# Side chains at the interface of a nanobody and a bacterial DUF5619 protein

The surface this nanobody covers on its target, a bacterial DUF5619 domain-containing protein, is built from strands, a helix and several loops. The strands and helix supply a largely hydrophobic patch, while the loops offer exposed backbone and charged side chains. Every structure and every effect on binding described here is a computed estimate, plausible perhaps, but not measured.

Target sequence: MTQIFSDIGNAVHEVIEETIDDPELNLQQAKDLAKKIALKKYKNCMILSWKNGKTGEFYPTRECGTQKIPAWIYYAQVRGANLTININDGEYIFMILTIEDF

Starting nanobody sequence: QVQLVESGGALVQPGGSLRLSCAASGFIVIYATVRWYRQAPGKEREWVAGIIVIFNVKSYEDSVKGRFTISRDDARNTVYLQMNSLKPEDTAVYYCAAKDDYSGSAGPIKEYWGQGTQVTVSS

Co-folded model of the target and the binder:
């Protein structure tokens, strides 16, 4: 399900939810899948941050200054992330900067 | 202690309106995905609407689009479901659920459920 939305700063933010039946899905495989999903729609993409919902691990774990927003979300937001890919209802979540056109 | 509490369910005539509340305590709803479900007697629970709160991304089941609106009040740590143009087939117990998938907390993602609130649409 794809939705477009503008409440994060003044940028449009899209969320794609994907379900994959792979109980052995690991982080690297999930990253590769997220890039593949993004590149079906956009020419280029960069994963800026992620969260592993199974373990609670996330990247990055720190950002400059004191922020109430979780570090991995804030880091991506200030760098222009406009796409989030949520795999398996929170199992892996990636915040991505996409480039639609050159 | 984490708790979700639904409220606002009532008996209402067809064509009427209700606003349901899903009030959270013990976690910050901004970093959650909140979903409304409903279950009529003898039926399976079905998804009705959802919001990814931090992005304000909203979605609705086809039969309620244009009639139901999900919203949030961050200061009250609460999500609402505004139900307009109610029909007898909307009669059900309504549940909210919250998954803390966008939090910065350590540990696995958790999902919390409320107790439900009864909505009855009848002449």
């Amino acid at each position: 399900m794809t939705q477009i939305f503008s409440d994060i700063g003044n940028a449009v933010h899209e969320v794609i939810e994907e379900t994959i039946d792979d109980p052995e899905l690991n982080l690297q495989q999930a990253k590769d899948l997220a890039k593949k999903i993004a590149l079906k729609k956009y020419k280029n993409c960069m994963i800026l941050s992620w969260k592993n919902g199974k373990t609670g691990e996330f990247y990055p774990t720190r950002e400059c200054g004191t922020q109430k927003i979780p570090a991995w979300i804030y880091y991506a937001q200030v760098r222009g992330a406009n796409l989030t890919i949520n795999i398996n209802d929170g199992e892996y979540i990636f915040m991505i900067l996409t480039i639609e056109d050159f | 202690q984490v708790q979700l509490v639904e409220s606002g369910g009532a008996l209402v005539q067809p064509g009427g309106s209700l606003r349901l509340s899903c009030a959270a305590s013990g976690f910050i709803v901004i970093y959650a995905t909140v979903r409304w479900y409903r279950q009529a007697p003898g039926k399976e629970r079905e998804w009705v609407a959802g919001i990814i709160v931090i992005f304000n991304v909203k979605s609705y089941e086809d039969s309620v689009k244009g009639r139901f609106t999900i919203s949030r009040d961050d200061a009250r740590n609460t999500v609402y479901l505004q139900m307009n143009s109610l029909k007898p087939e909307d009669t059900a117990v309504y549940y909210c659920a919250a998954k803390d998938d966008y939090s910065g907390s350590a540990g696995p993602i958790k999902e919390y459920w409320g107790q439900g609130t009864q909505v009855t649409v009848s002449s």

Residues are numbered sequentially along each chain, not by an antibody scheme. The nanobody meets the target with all three binding loops, CDR1, CDR2 and CDR3. Each variant is made from the best design so far and compared with it.

1. What does Phe55Asn do in CDR2? Computed binding goes down sharply. The binder's phenylalanine lies against target Phe5, Ile8, His13, Val15, Thr84 and Met95, a mostly nonpolar surface. Asparagine is smaller and prefers hydrogen bonds, so it probably cannot cover this patch. The variant has no reliable modelled position on the target, and Phe55 stays.

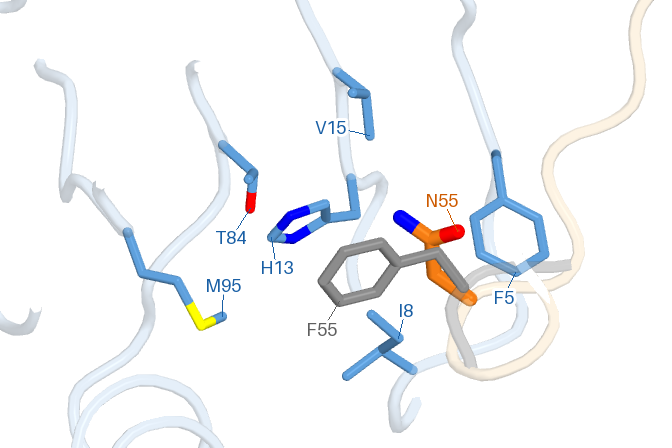
Phe55Asn laid onto the earlier design's pose, with the old side chain gray, the new one orange, and target Phe5, Ile8, His13, Val15, Thr84 and Met95 blue. These views use one predicted model apiece and draw its polar contacts as dashes; the text goes by what most predictions agree on, which may be fewer bonds.

2. How does Gly104Ala fare in CDR3? It is predicted to bind worse. The glycine only grazes target Phe58, Pro70 and Trp72, and with alanine the placement of the binder becomes uncertain. There may be no room for a methyl group, or the loop may need a backbone shape that glycine adopts most easily. Gly104 is kept.

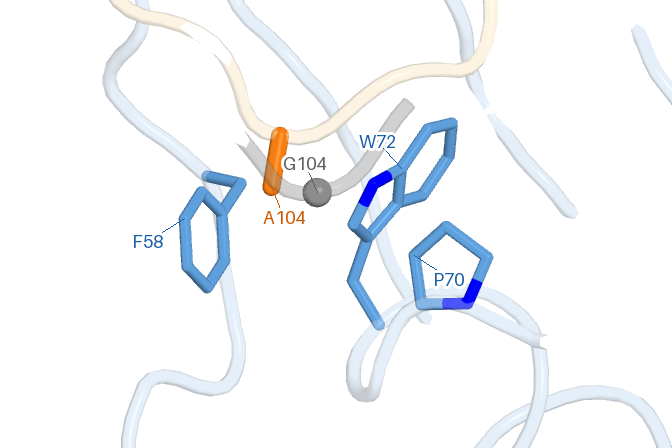
Gly104Ala beside target Phe58, Pro70 and Trp72.

3. What follows from Pro108Thr, further along CDR3? The replacement is predicted to be strongly deleterious. Proline rests against Lys54 in a target loop, and its neighbour, binder Ile109, makes a backbone hydrogen bond with target Gly53. The rigid ring may hold this stretch in shape for that pairing. Threonine lacks the restraint and gives no dependable model of the complex, so it is dropped.

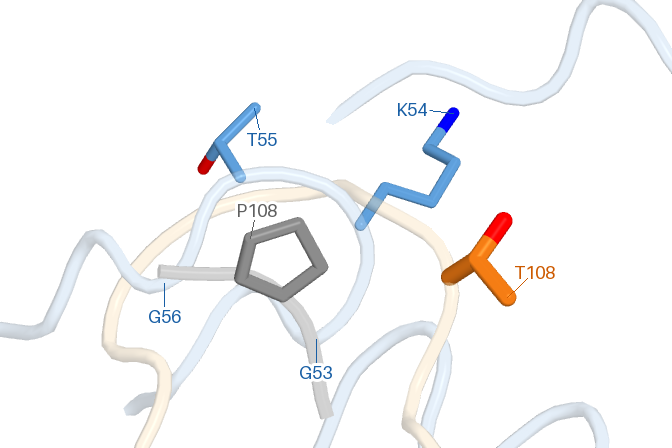
Pro108Thr laid onto the earlier design's pose, with target Gly53, Lys54, Thr55 and Gly56.

4. And Pro108Gln at the same position? The modelled interaction again gets much weaker. With glutamine in place of the ring that meets target Lys54, the binder cannot be placed with any certainty. A short branched side chain and a long flexible one fare alike, which suggests that something particular to proline matters. Pro108 remains.

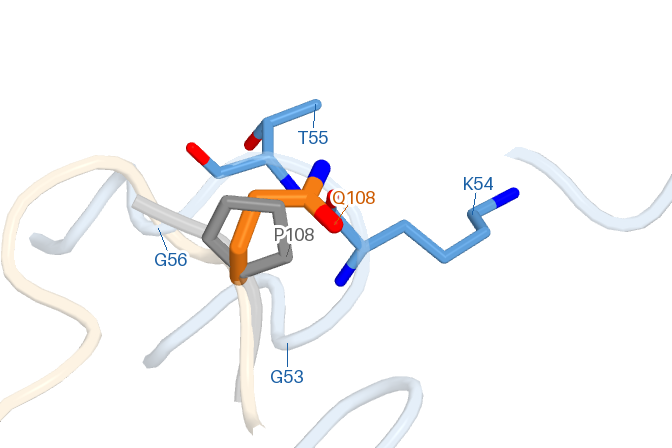
Pro108Gln superimposed on the earlier design's pose, near target Gly53, Lys54, Thr55 and Gly56.

5. What is the effect of Ser103Gly in CDR3? It is predicted to be neutral. The serine's side-chain hydrogen bond to target Lys51 disappears, as does the contact of binder Tyr31 with target Ile69. Glycine still makes the backbone hydrogen bonds to target Lys51 and Trp72, so the main chain seems to do most of the work here. The starting design remains the best so far.

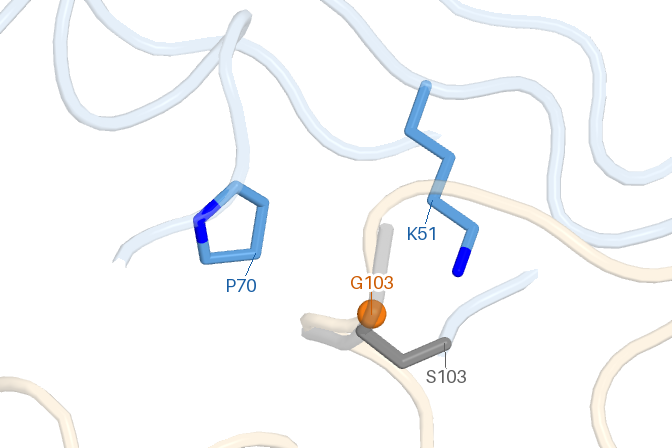
Ser103Gly with target Lys51 and Pro70.

6. What happens with Gly107Glu, also in CDR3? Computed binding goes up. Glycine lightly brushes target Thr55 and Gly56, and glutamate does the same while just reaching target Lys51. No salt bridge appears, although a negative charge may suit the neighbourhood of that lysine. Elsewhere, binder Ser105 gains a backbone hydrogen bond to target Lys51, and binder Ile54 and Phe55 pick up target Pro70 and Ile73 respectively, while binder Tyr31 loses target Ile69. The benefit may therefore be partly indirect. Gly107Glu is carried forward.

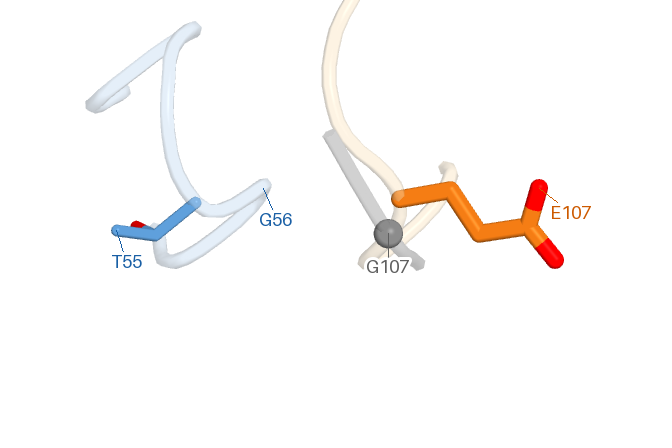
Gly107Glu next to target Thr55 and Gly56.

7. How does the design respond to Tyr102Gly in CDR3? It is predicted to bind far worse. The tyrosine nestles among target Trp72, Ile73, Thr84 and Ile93 and forms a hydrogen bond with target Asn86, linking the helix and the strands. Glycine has neither ring nor hydroxyl, which probably explains why no convincing complex emerges. Tyr102 is retained.

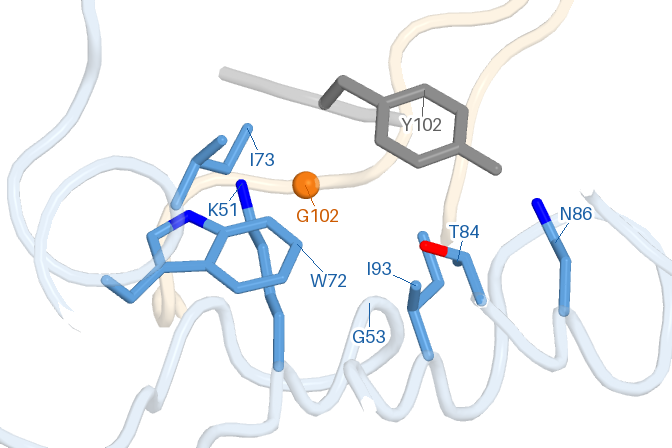
Tyr102Gly laid onto the earlier design's pose, among target residues including Trp72, Ile73, Thr84, Asn86 and Ile93.

8. Where does Ser59Tyr in CDR2 lead? The modelled interaction gets weaker. Serine has only a glancing contact with target Ile4, and tyrosine an equally faint one with target Glu17. Meanwhile binder Ile54 and Phe55 lose their contacts with target Pro70 and Ile73. The bulky ring appears to disturb the loop without finding a useful surface of its own, and Ser59 stays.

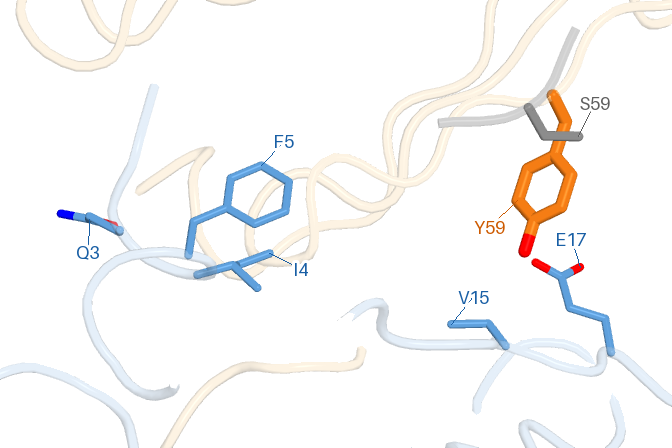
Ser59Tyr with target Gln3, Ile4, Phe5, Val15 and Glu17.

9. What about Gly104Ser in CDR3? Computed binding falls steeply. Where glycine skims target Phe58, Pro70 and Trp72, serine leaves the whole binding arrangement in doubt. Both a small nonpolar and a small polar side chain are now disfavored here, consistent with tight space or a backbone that needs glycine. The replacement is discarded.

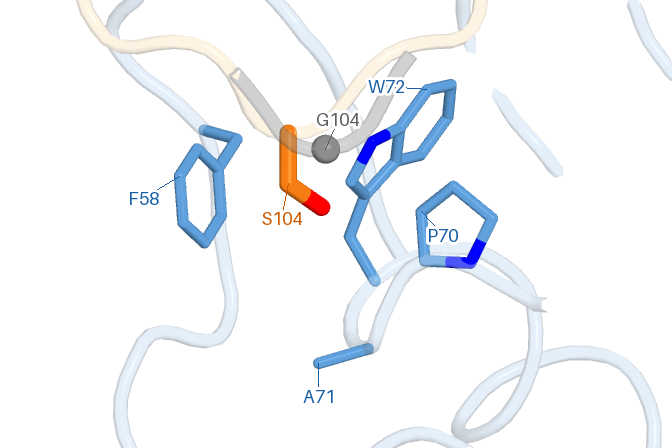
Gly104Ser beside target Phe58, Pro70, Ala71 and Trp72.

10. What does Glu107Asp change in CDR3? This variant is predicted to bind much worse. Glutamate sits at the fringe of target Lys51, Thr55 and Gly56, whereas the aspartate variant has no trustworthy placement. Both are acidic, so charge alone does not seem to explain the preference. Reach or backbone shape might, but such light contacts leave the size of the effect unexplained. Glu107 is kept.

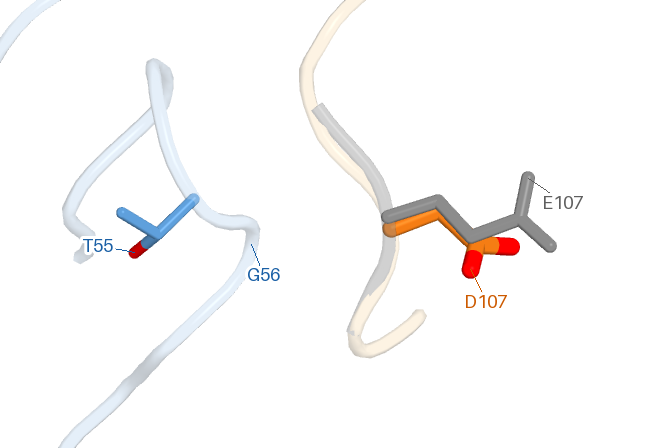
Glu107Asp near target Thr55 and Gly56.

11. How does Tyr31Phe play out in CDR1? It is predicted to be deleterious. Tyrosine leans on Lys68 and Pro70 in a target loop and makes a hydrogen bond to the backbone of that lysine. Phenylalanine finds target Ile69 and Pro70 but has no hydroxyl for the bond, a likely part of the cost. Binder Ile54 also loses target Pro70, and binder Phe55 loses target Val15. Tyr31 remains.

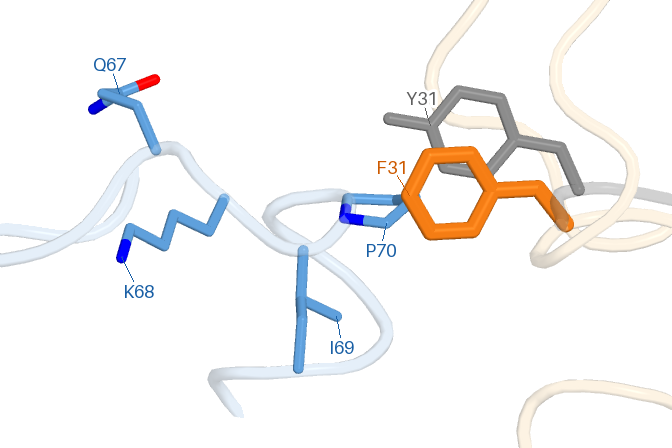
Tyr31Phe with target Gln67, Lys68, Ile69 and Pro70.

12. What comes of Phe55Thr in CDR2? The modelled interaction gets far weaker. In the best design so far, the ring spans target His13, Val15, Ile73, Thr84 and Met95. Threonine offers a methyl group, but presumably too little nonpolar surface to stand in for a ring, and the prediction does not settle on a bound position. Phe55 is retained.

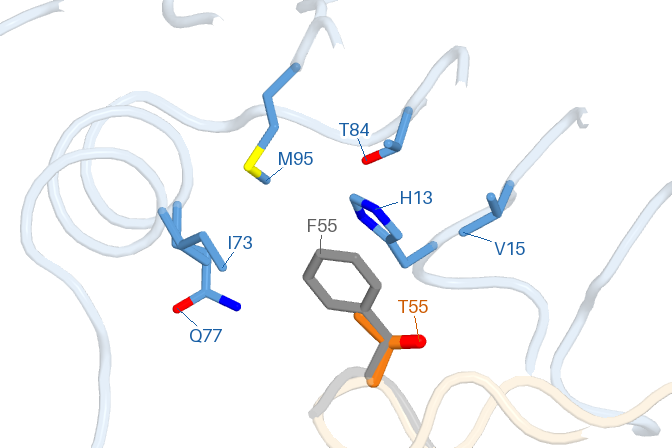
Phe55Thr overlaid on the earlier design's pose, with target His13, Val15, Ile73, Gln77, Thr84 and Met95.

13. What is the result of Asp101Ala in CDR3? The replacement is predicted to be beneficial. Aspartate makes a hydrogen bond to target Asn86 and contacts target Ile93, while alanine only grazes target Lys51, Trp72, Gly90 and Ile93. Also lost are binder Tyr31's bond to target Lys68, binder Arg35's salt bridge with target Glu17 and binder Ile54's contact with target Pro70. These changes do not explain a gain. One possibility is relief of repulsion, since the aspartate lies close to target Asp89 in the starting design. Asp101Ala joins Gly107Glu in the best design so far.

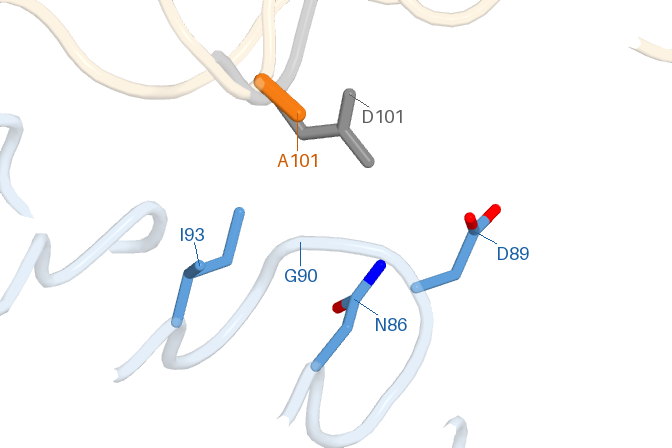
Asp101Ala among target Asn86, Asp89, Gly90 and Ile93.

14. How does Ala106Gly in CDR3 compare? Computed binding is essentially unchanged. Either residue makes only passing contact with target Thr55, Gly56 and Phe58, so the methyl group seems dispensable. Backbone hydrogen bonding to target Lys51 shifts from binder Ser105 to binder Asp100 and Ala101, and binder Tyr31 regains its bond to target Lys68. The new bonds bring no clear advantage, and Ala106 stays.

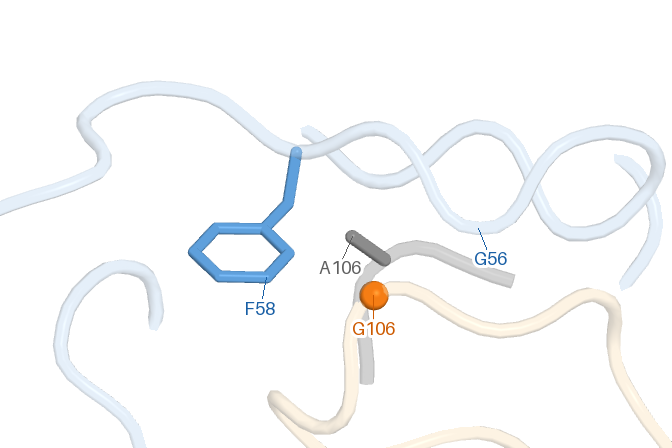
Ala106Gly next to target Gly56 and Phe58.

15. What does Phe55Ser do in CDR2? It is predicted to be highly deleterious. Phenylalanine covers target His13, Val15, Thr84 and Met95, while serine hardly reaches target Ile4, Phe5 and Val15. Binder Ile52 and Ile54 come away from target Val15 and Ile73, and binder Lys99 loses its hydrogen bond to the backbone of target Asp89. New contacts from binder Tyr31 to target Lys68 and Ile73 apparently cannot compensate. Like asparagine and threonine, serine seems too small and polar for this patch, so Phe55 is kept.

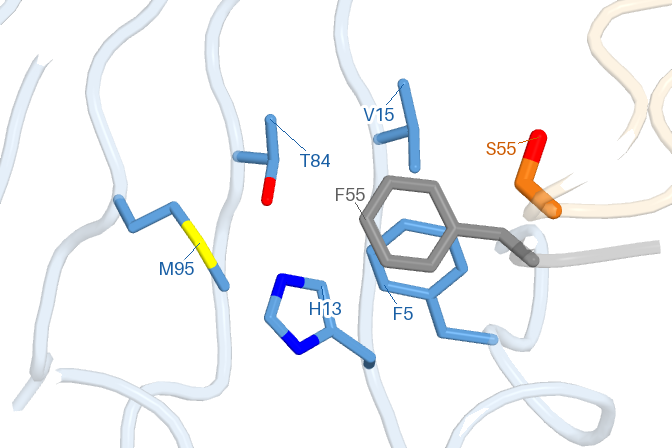
Phe55Ser with target Phe5, His13, Val15, Thr84 and Met95.

16. What happens with Ile54Leu in CDR2? The variant is predicted to bind better. Both isomers rest against Ile73 on the target helix, and the differences appear nearby. Binder Phe55 gains a backbone hydrogen bond to target Ser6, and binder Val57 settles against target Ile4, while binder Ile52 loses target Val15 and binder Phe55 loses target Met95. Moving the side chain's branch away from the backbone may let the loop fit more closely along the target's first strand. Ile54Leu is carried forward.

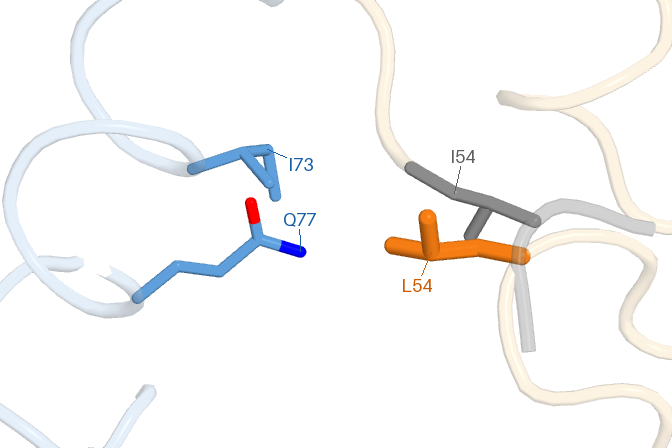
Ile54Leu beside target Ile73 and Gln77.

The best design overall is Ile54Leu/Asp101Ala/Gly107Glu. It is predicted to bind far better than the start, and its interface is modelled with confidence.

Final nanobody sequence: QVQLVESGGALVQPGGSLRLSCAASGFIVIYATVRWYRQAPGKEREWVAGIIVLFNVKSYEDSVKGRFTISRDDARNTVYLQMNSLKPEDTAVYYCAAKDAYSGSAEPIKEYWGQGTQVTVSS

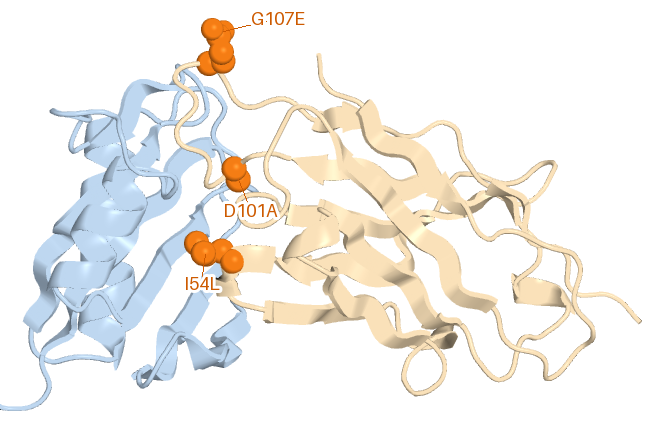
The whole final complex, with the target pale blue, the binder pale orange and the side chains of Ile54Leu/Asp101Ala/Gly107Glu as orange spheres.

For this target, the predictions favor a binder with two aromatic anchors: Phe55 on the strand surface around target His13, Val15 and Thr84, and Tyr102 against target Trp72, Ile73 and Ile93, with a hydrogen bond to target Asn86. They also prefer tyrosine to phenylalanine at binder position 31, and leucine to isoleucine at 54. In the final model, binder Arg35 and Lys99 pair with target Asp89, and binder Ile109 bonds to the backbone of target Gly53, although no variant tests these residues.

In CDR3, the predictions favor Gly104 and Pro108, probably for loop shape, along with alanine over aspartate at 101 and glutamate over glycine or aspartate at 107. Binder positions 103 and 106 each tolerate glycine. The replacements to avoid, by the same predictions, are small polar residues at 55, loss of the side chain at 102, even a small side chain at 104, threonine or glutamine at 108, and a bulky tyrosine at 59.